# Mutating a minibinder against PemK

The target is the growth inhibitor PemK from Hyphomicrobiales.

Target sequence: MKRGDVVIVAAQGEHGKPRPALVVQNDLIDDVDTTLVCLITTSTEISAAFRLAVAPNASNGLVDHSHVMLDKTTMVLRRKCRAVVGRLSDAQMADVDLRLAFVLGLGG

Starting binder: NNMSPKQKKARRADLEGKLSFSQKMLALGNELAAEEPSPFIAGRIEQAKTYIRRAKQGLRELAAM

This is the structural model for those sequences.
Amino acid sequence: MKRGDVVIVAAQGEHGKPRPALVVQNDLIDDVDTTLVCLITTSTEISAAFRLAVAPNASNGLVDHSHVMLDKTTMVLRRKCRAVVGRLSDAQMADVDLRLAFVLGLGG
Amino acid sequence: NNMSPKQKKARRADLEGKLSFSQKMLALGNELAAEEPSPFIAGRIEQAKTYIRRAKQGLRELAAM
Repeated sequence: MKRGDVVIVAAQGEHGKPRPALVVQNDLIDDVDTTLVCLITTSTEISAAFRLAVAPNASNGLVDHSHVMLDKTTMVLRRKCRAVVGRLSDAQMADVDLRLAFVLGLGG
Repeated sequence: NNMSPKQKKARRADLEGKLSFSQKMLALGNELAAEEPSPFIAGRIEQAKTYIRRAKQGLRELAAM
């Protein structure tokens, strides 16, 4: 499981159901039982500033038009990442990086 | 009190990368503001402009060494 992988995260806590997520944690961080992910949704109700649209394809393993929710960066247990279904391209990950920096107030 | 040629080259590359990234951030902010303006987007645009000014100033100072 590497940064840029699209994973299925098992149900978490209350009322959770399995959800697709994008791994965003730096691969240099190892020897920990958690990782950081951005949740992926098919909902269109989120502000454009907080999402990156992803068309489904064989490489990313998504089945519907989806959005990476950049304001929903969440810590998850690695053992709850049940499957790697694909990954985003390097170009898409560059877009993720820019939009995360935009949301997090990073730059310079 | 002067950097070596190797150090200057590394610092220039760092500043150029920061400038390029901040210019992309400004372009994204302008695109988002055109779609749906908000105080958050406006503030982020101003932060990007500040980063651009700082990077350009750093490059000017480095060129003057």

Every structure and every effect on binding described here comes from computation, not measurement.

## 1. M25W and E35L

Both mutations are in the binder's first helix, where M25 rests against target L98, A101 and F102, and E35 grazes target A48. Together they are predicted to diminish binding sharply. The variant cannot be placed reliably on PemK. Tryptophan may be too bulky for methionine's space, though E35L could share the blame.

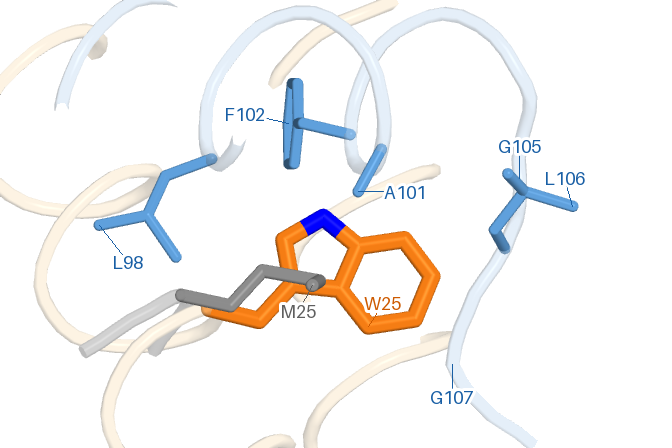
M25W near target L98, A101 and F102, with the old side chain in gray, the new one in orange and target residues in blue. Throughout, dashed lines are the polar contacts of just the one model drawn; the text counts only contacts that most of the models share.

## 2. S22N

S22, also in helix 1, only brushes target G108. Asparagine here is predicted to boost binding greatly, and this variant becomes the running best.

N22 lies against target G107 and hydrogen-bonds to its backbone. Glycine offers little besides backbone, which the longer amide probably reaches better than serine's hydroxyl. Elsewhere, binder F21 trades target L98 for L106 and G107, binder E35 settles against target A48, and binder K18 loosens from target G108.

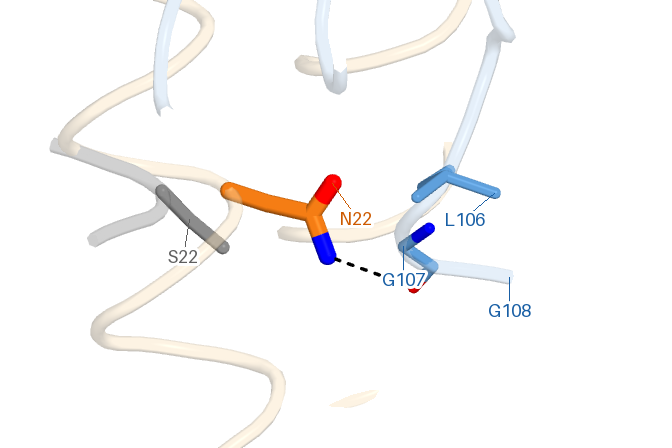
S22N beside target L106, G107 and G108.

## 3. L32E and R44A

L32 in helix 1 contacts target A49 and F102. R44 in helix 2 hydrogen-bonds to the backbone of target A101, F102 and L106 while leaning on F102 and G105. Replacing both is predicted to diminish binding severely.

No dependable binding mode emerges. Either change could be responsible: glutamate brings a charge to a nonpolar patch, and alanine's side chain cannot donate hydrogen bonds.

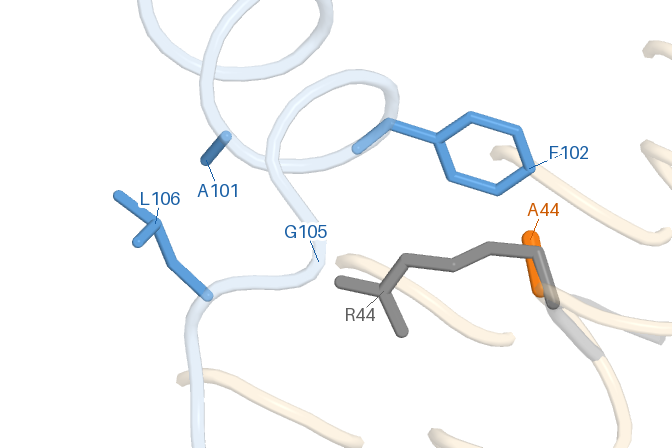
R44A, laid onto the earlier design's pose, with target A101, F102, G105 and L106.

## 4. L28W

In helix 1, L28 sits against target L98, R99 and F102. This single mutation is predicted to diminish binding by a large margin. W28 keeps only L98, and binder E35 loses its contact with target A48. The indole probably cannot fit where leucine nestles against the target helix.

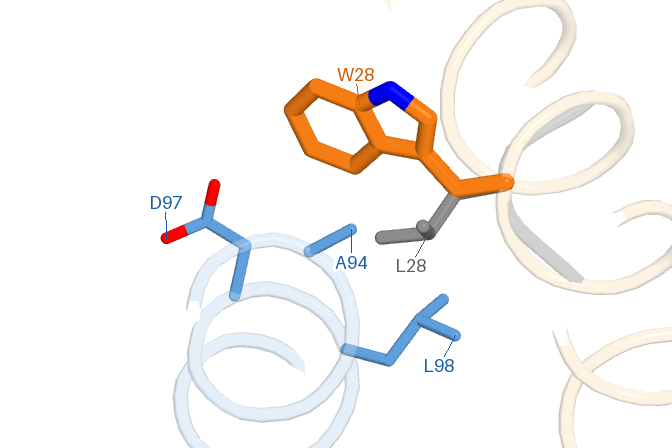
L28W, with the old binder laid onto the new pose, near target A94, D97 and L98.

## 5. E36D and Q47S

E36, in the binder's loop, hydrogen-bonds to target S47 and the backbone of A48, which it also rests against. Binder Q47 in helix 2 skims target G105. Shortening both side chains is predicted to strongly diminish binding.

D36 hardly reaches target S47, and the new serine makes no lasting contact. Binder N22 also loses its hold on target G107, despite added contacts from binder K18, F40 and I41. Aspartate may be too short to anchor the loop, but its effect is not isolated.

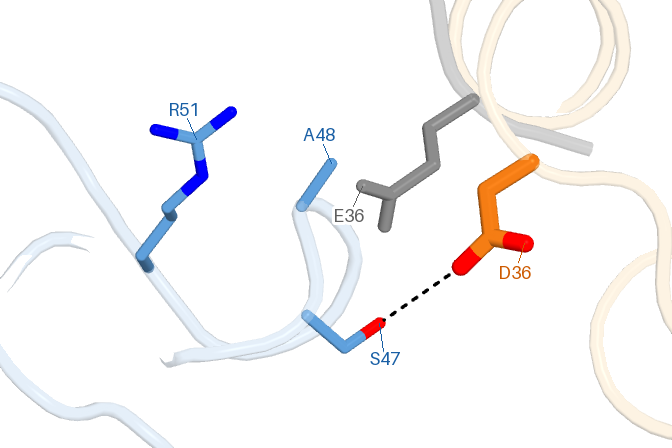
E36D with target S47, A48 and R51.

## 6. L32F and R44H

Here rings replace binder L32, which touches target A49 and F102, and binder R44, which bonds to the target backbone. The pair is predicted to diminish binding heavily. The modelled complex is too uncertain to read contacts from. Histidine lacks arginine's reach and is mostly uncharged, which could explain the loss, although L32F may contribute.

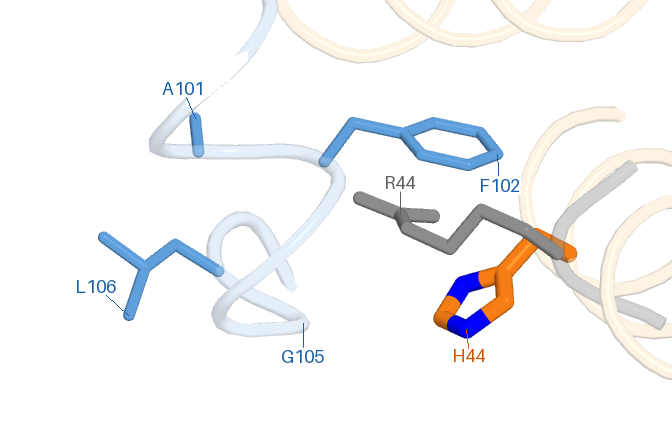
R44H facing target A101, F102, G105 and L106.

## 7. F21G and L32F

In helix 1, F21 contacts target A101, L106 and G107, while L32 contacts target A49 and F102. This combination is predicted to diminish binding, though less drastically than the previous one.

G21 has no stable partner. F32 keeps leucine's contacts and adds target A48 and R99, but binder L28 loses R99, binder E35 loses A48, and binder E36 loses its hydrogen bond to target S47. The ring may crowd its neighbors, and glycine may destabilize the helix.

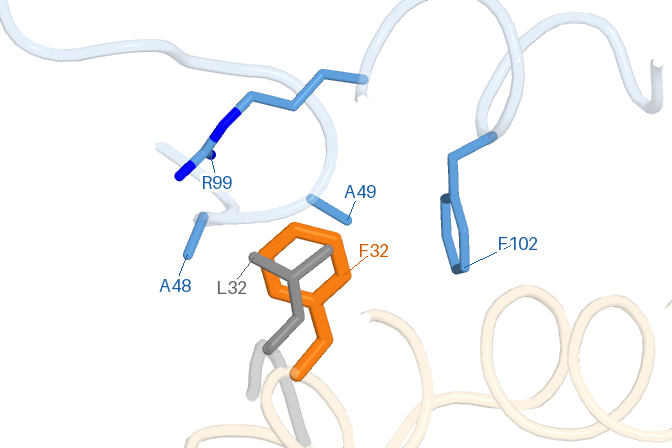
L32F among target A48, A49, R99 and F102.

## 8. K18T and L28F

Binder K18 makes only glancing contact with target G107 and G108, whereas binder L28 lies against target L98, R99 and F102. These mutations are predicted to diminish binding greatly, leaving no trustworthy placement. Alongside L28W, this suggests that position 28 has little room for an aromatic ring, though threonine, a poor helix former, may also hurt.

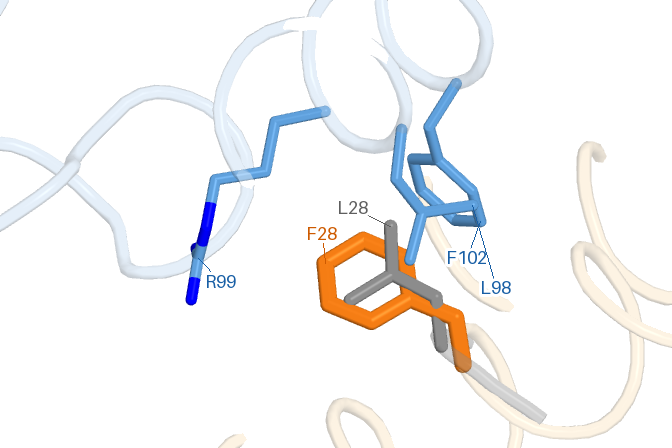
L28F next to target L98, R99 and F102.

## 9. M25L and I41V

M25 in helix 1 touches target L98, A101 and F102, and I41 in helix 2 touches target A49. The two mutations are predicted to boost binding, and both join S22N in the running best.

L25 keeps methionine's partners, V41 contacts target F102 instead of A49, and binder F21 gives up target L106. Leucine may fill the same hydrophobic space with less flexibility to lose on binding, but neither mutation can be credited alone.

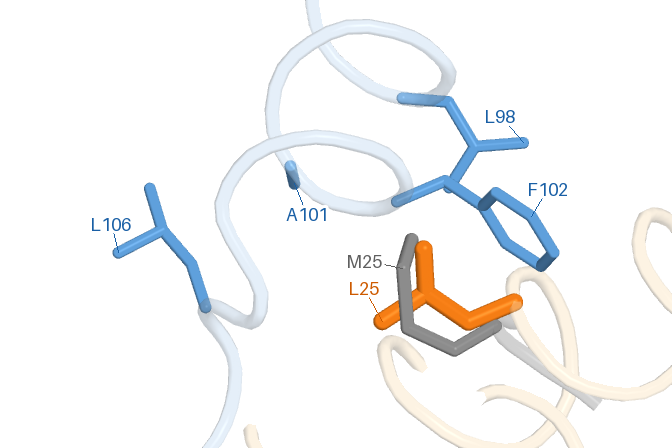
M25L with target L98, A101, F102 and L106.

## 10. F40S and R44W

Both sites are in helix 2: F40 covers target A49, F50 and F102, and R44 bonds to the backbone of target A101, F102 and L106. The variant is predicted to diminish binding steeply, and its position on PemK becomes uncertain. Plausibly, serine gives up hydrophobic burial while tryptophan cannot reproduce arginine's hydrogen bonding.

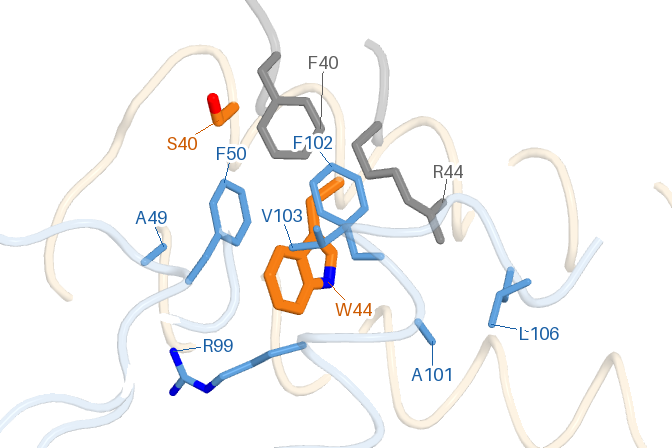
R44W and F40S near target A49, F50, A101, F102 and L106.

## 11. V41L and R44L

Leucines replace binder V41, which touches target F102, and binder R44, which bonds to the backbone around that same residue. This is predicted to diminish binding severely. No convincing complex forms in the model. Leucine offers no side-chain hydrogen bonds, making R44L the likelier cause, although V41L is not tested separately.

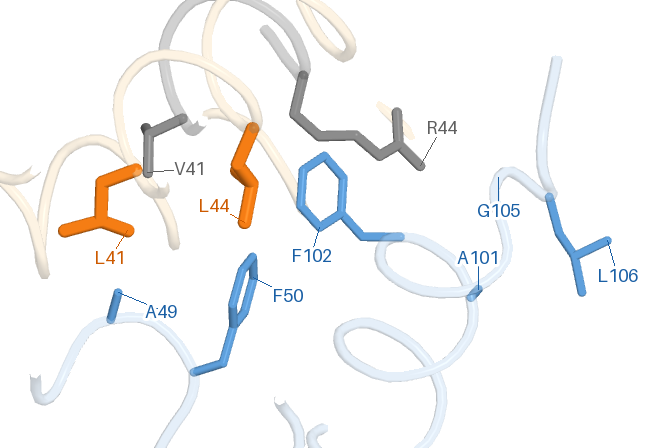
R44L and V41L around target A49, A101, F102 and L106.

## 12. Q7E

Q7 lies early in helix 1, with no persistent target contact. Glutamate is predicted to leave binding about the same, so the running best keeps Q7. E7 is likewise out of reach, which probably explains the indifference. Binder V41 loses its contact with target F102 at no evident cost.

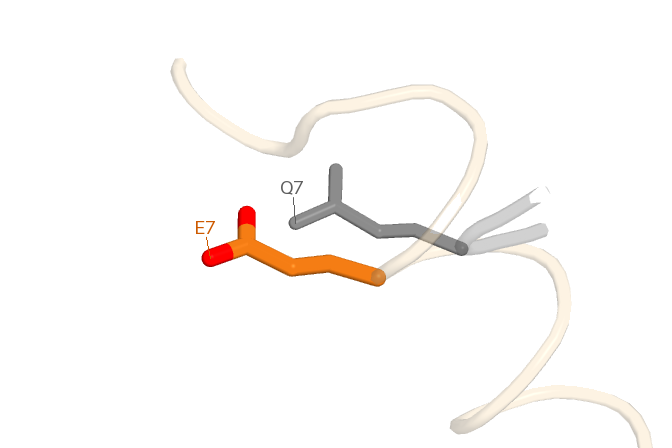
Q7E, with no target residue close enough to be drawn.

## 13. R44I

This time binder R44 changes alone, starting from its backbone bonds to target A101, F102 and L106 and its contact with G105. Isoleucine is predicted to diminish binding sharply, and the binder has no well-defined placement.

Replacing this arginine is therefore enough for a large predicted loss. Its guanidinium probably caps the carbonyls exposed at the end of the target helix, which a short, branched hydrocarbon cannot do.

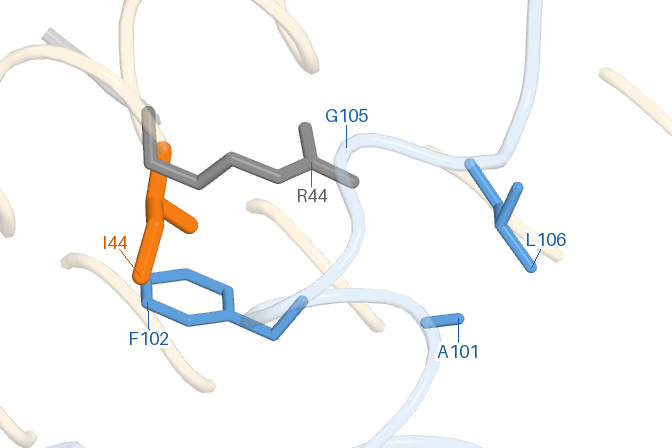
R44I, laid onto the earlier design's pose, beside target A101, F102, G105 and L106.

## 14. A10E and F21L

In helix 1, A10 has no regular target partner, and F21 now contacts target L98, A101 and G107. Changing both is predicted to boost binding, and this variant takes over as the running best.

E10 stays off the interface, L21 only grazes target L98 and G107, and binder V41 loses target F102. The contacts do not explain the gain, and either mutation could be its source.

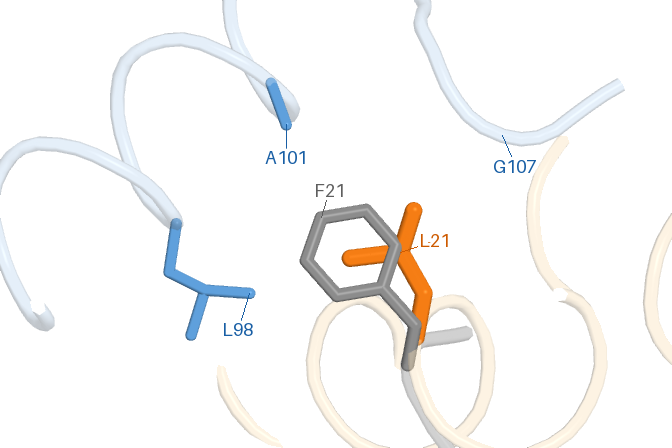
F21L near target L98, A101 and G107.

## 15. L21Y and R44K

Binder L21 lightly touches target L98 and G107, while binder R44 still bonds to the target backbone. Tyrosine and lysine in their places are predicted to diminish binding greatly, with no reliable arrangement of the two chains. Lysine retains the positive charge, so arginine's flat array of hydrogen-bond donors may be what matters, although L21Y could also be at fault.

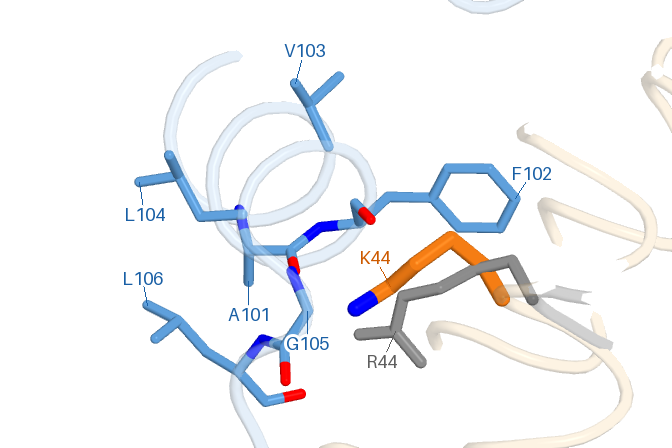
R44K, laid onto the earlier design's pose, with target A101 through L106.

## 16. L21V and N22L

Binder L21 brushes target L98 and G107, and its neighbor N22 hydrogen-bonds to the G107 backbone. The double mutation is predicted to diminish binding, so neither change is kept.

V21 makes no consistent contact. L22 touches target G107 and G108 without the hydrogen bond, binder Y51 loses G107, and binder V41 regains target F102. The missing bond is a plausible cause, consistent with variant 2, but valine's low helix propensity may matter too.

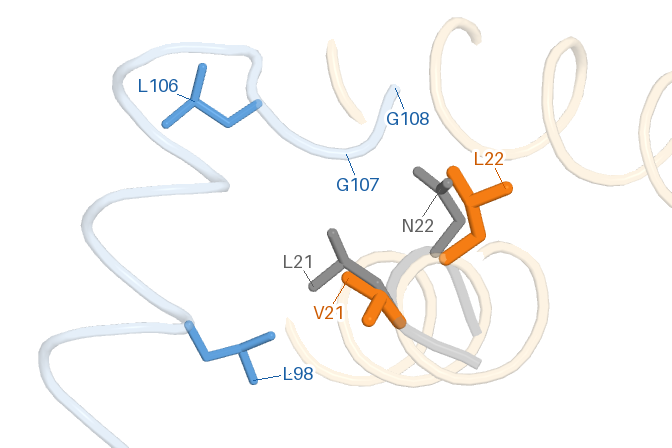
N22L and L21V with target L98, L106, G107 and G108.

## The overall best and what PemK wants

Variant 14 is the overall best. Its mutations, A10E, F21L, S22N, M25L and I41V, are together predicted to boost binding greatly over the start, and its interface is modelled with confidence.

Final binder: NNMSPKQKKERRADLEGKLSLNQKLLALGNELAAEEPSPFVAGRIEQAKTYIRRAKQGLRELAAM

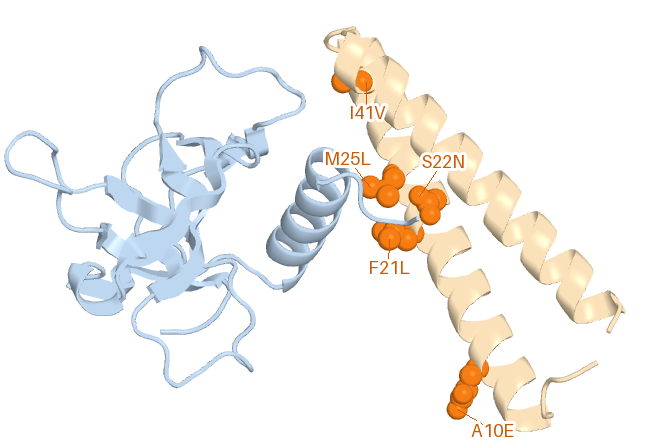
The whole final complex, with the target pale blue, the binder pale orange and side chains that differ from the start as orange spheres.

The predictions favor a hydrophobic center built around target F102. Binder leucines at 25, 28 and 32 cover it along with target L98, A101, A48 and A49, while binder F40 reaches it and target F50.

Around that center, they favor polar side chains long enough to reach exposed backbone: arginine at binder position 44 for target A101, F102 and L106, asparagine at 22 for target G107, and probably glutamate at 36 for target S47 and A48. At the edges, binder K24 touches target L98, binder Y51 covers target G107 and G108, and binder E35 forms a salt bridge with target R51.

The clearest things to avoid in the binder are losing R44 and putting tryptophan at 28. Paired mutations also caution against aromatic bulk at 25, 28 and 32, shorter side chains at 36 and 40, and a nonpolar residue at 22.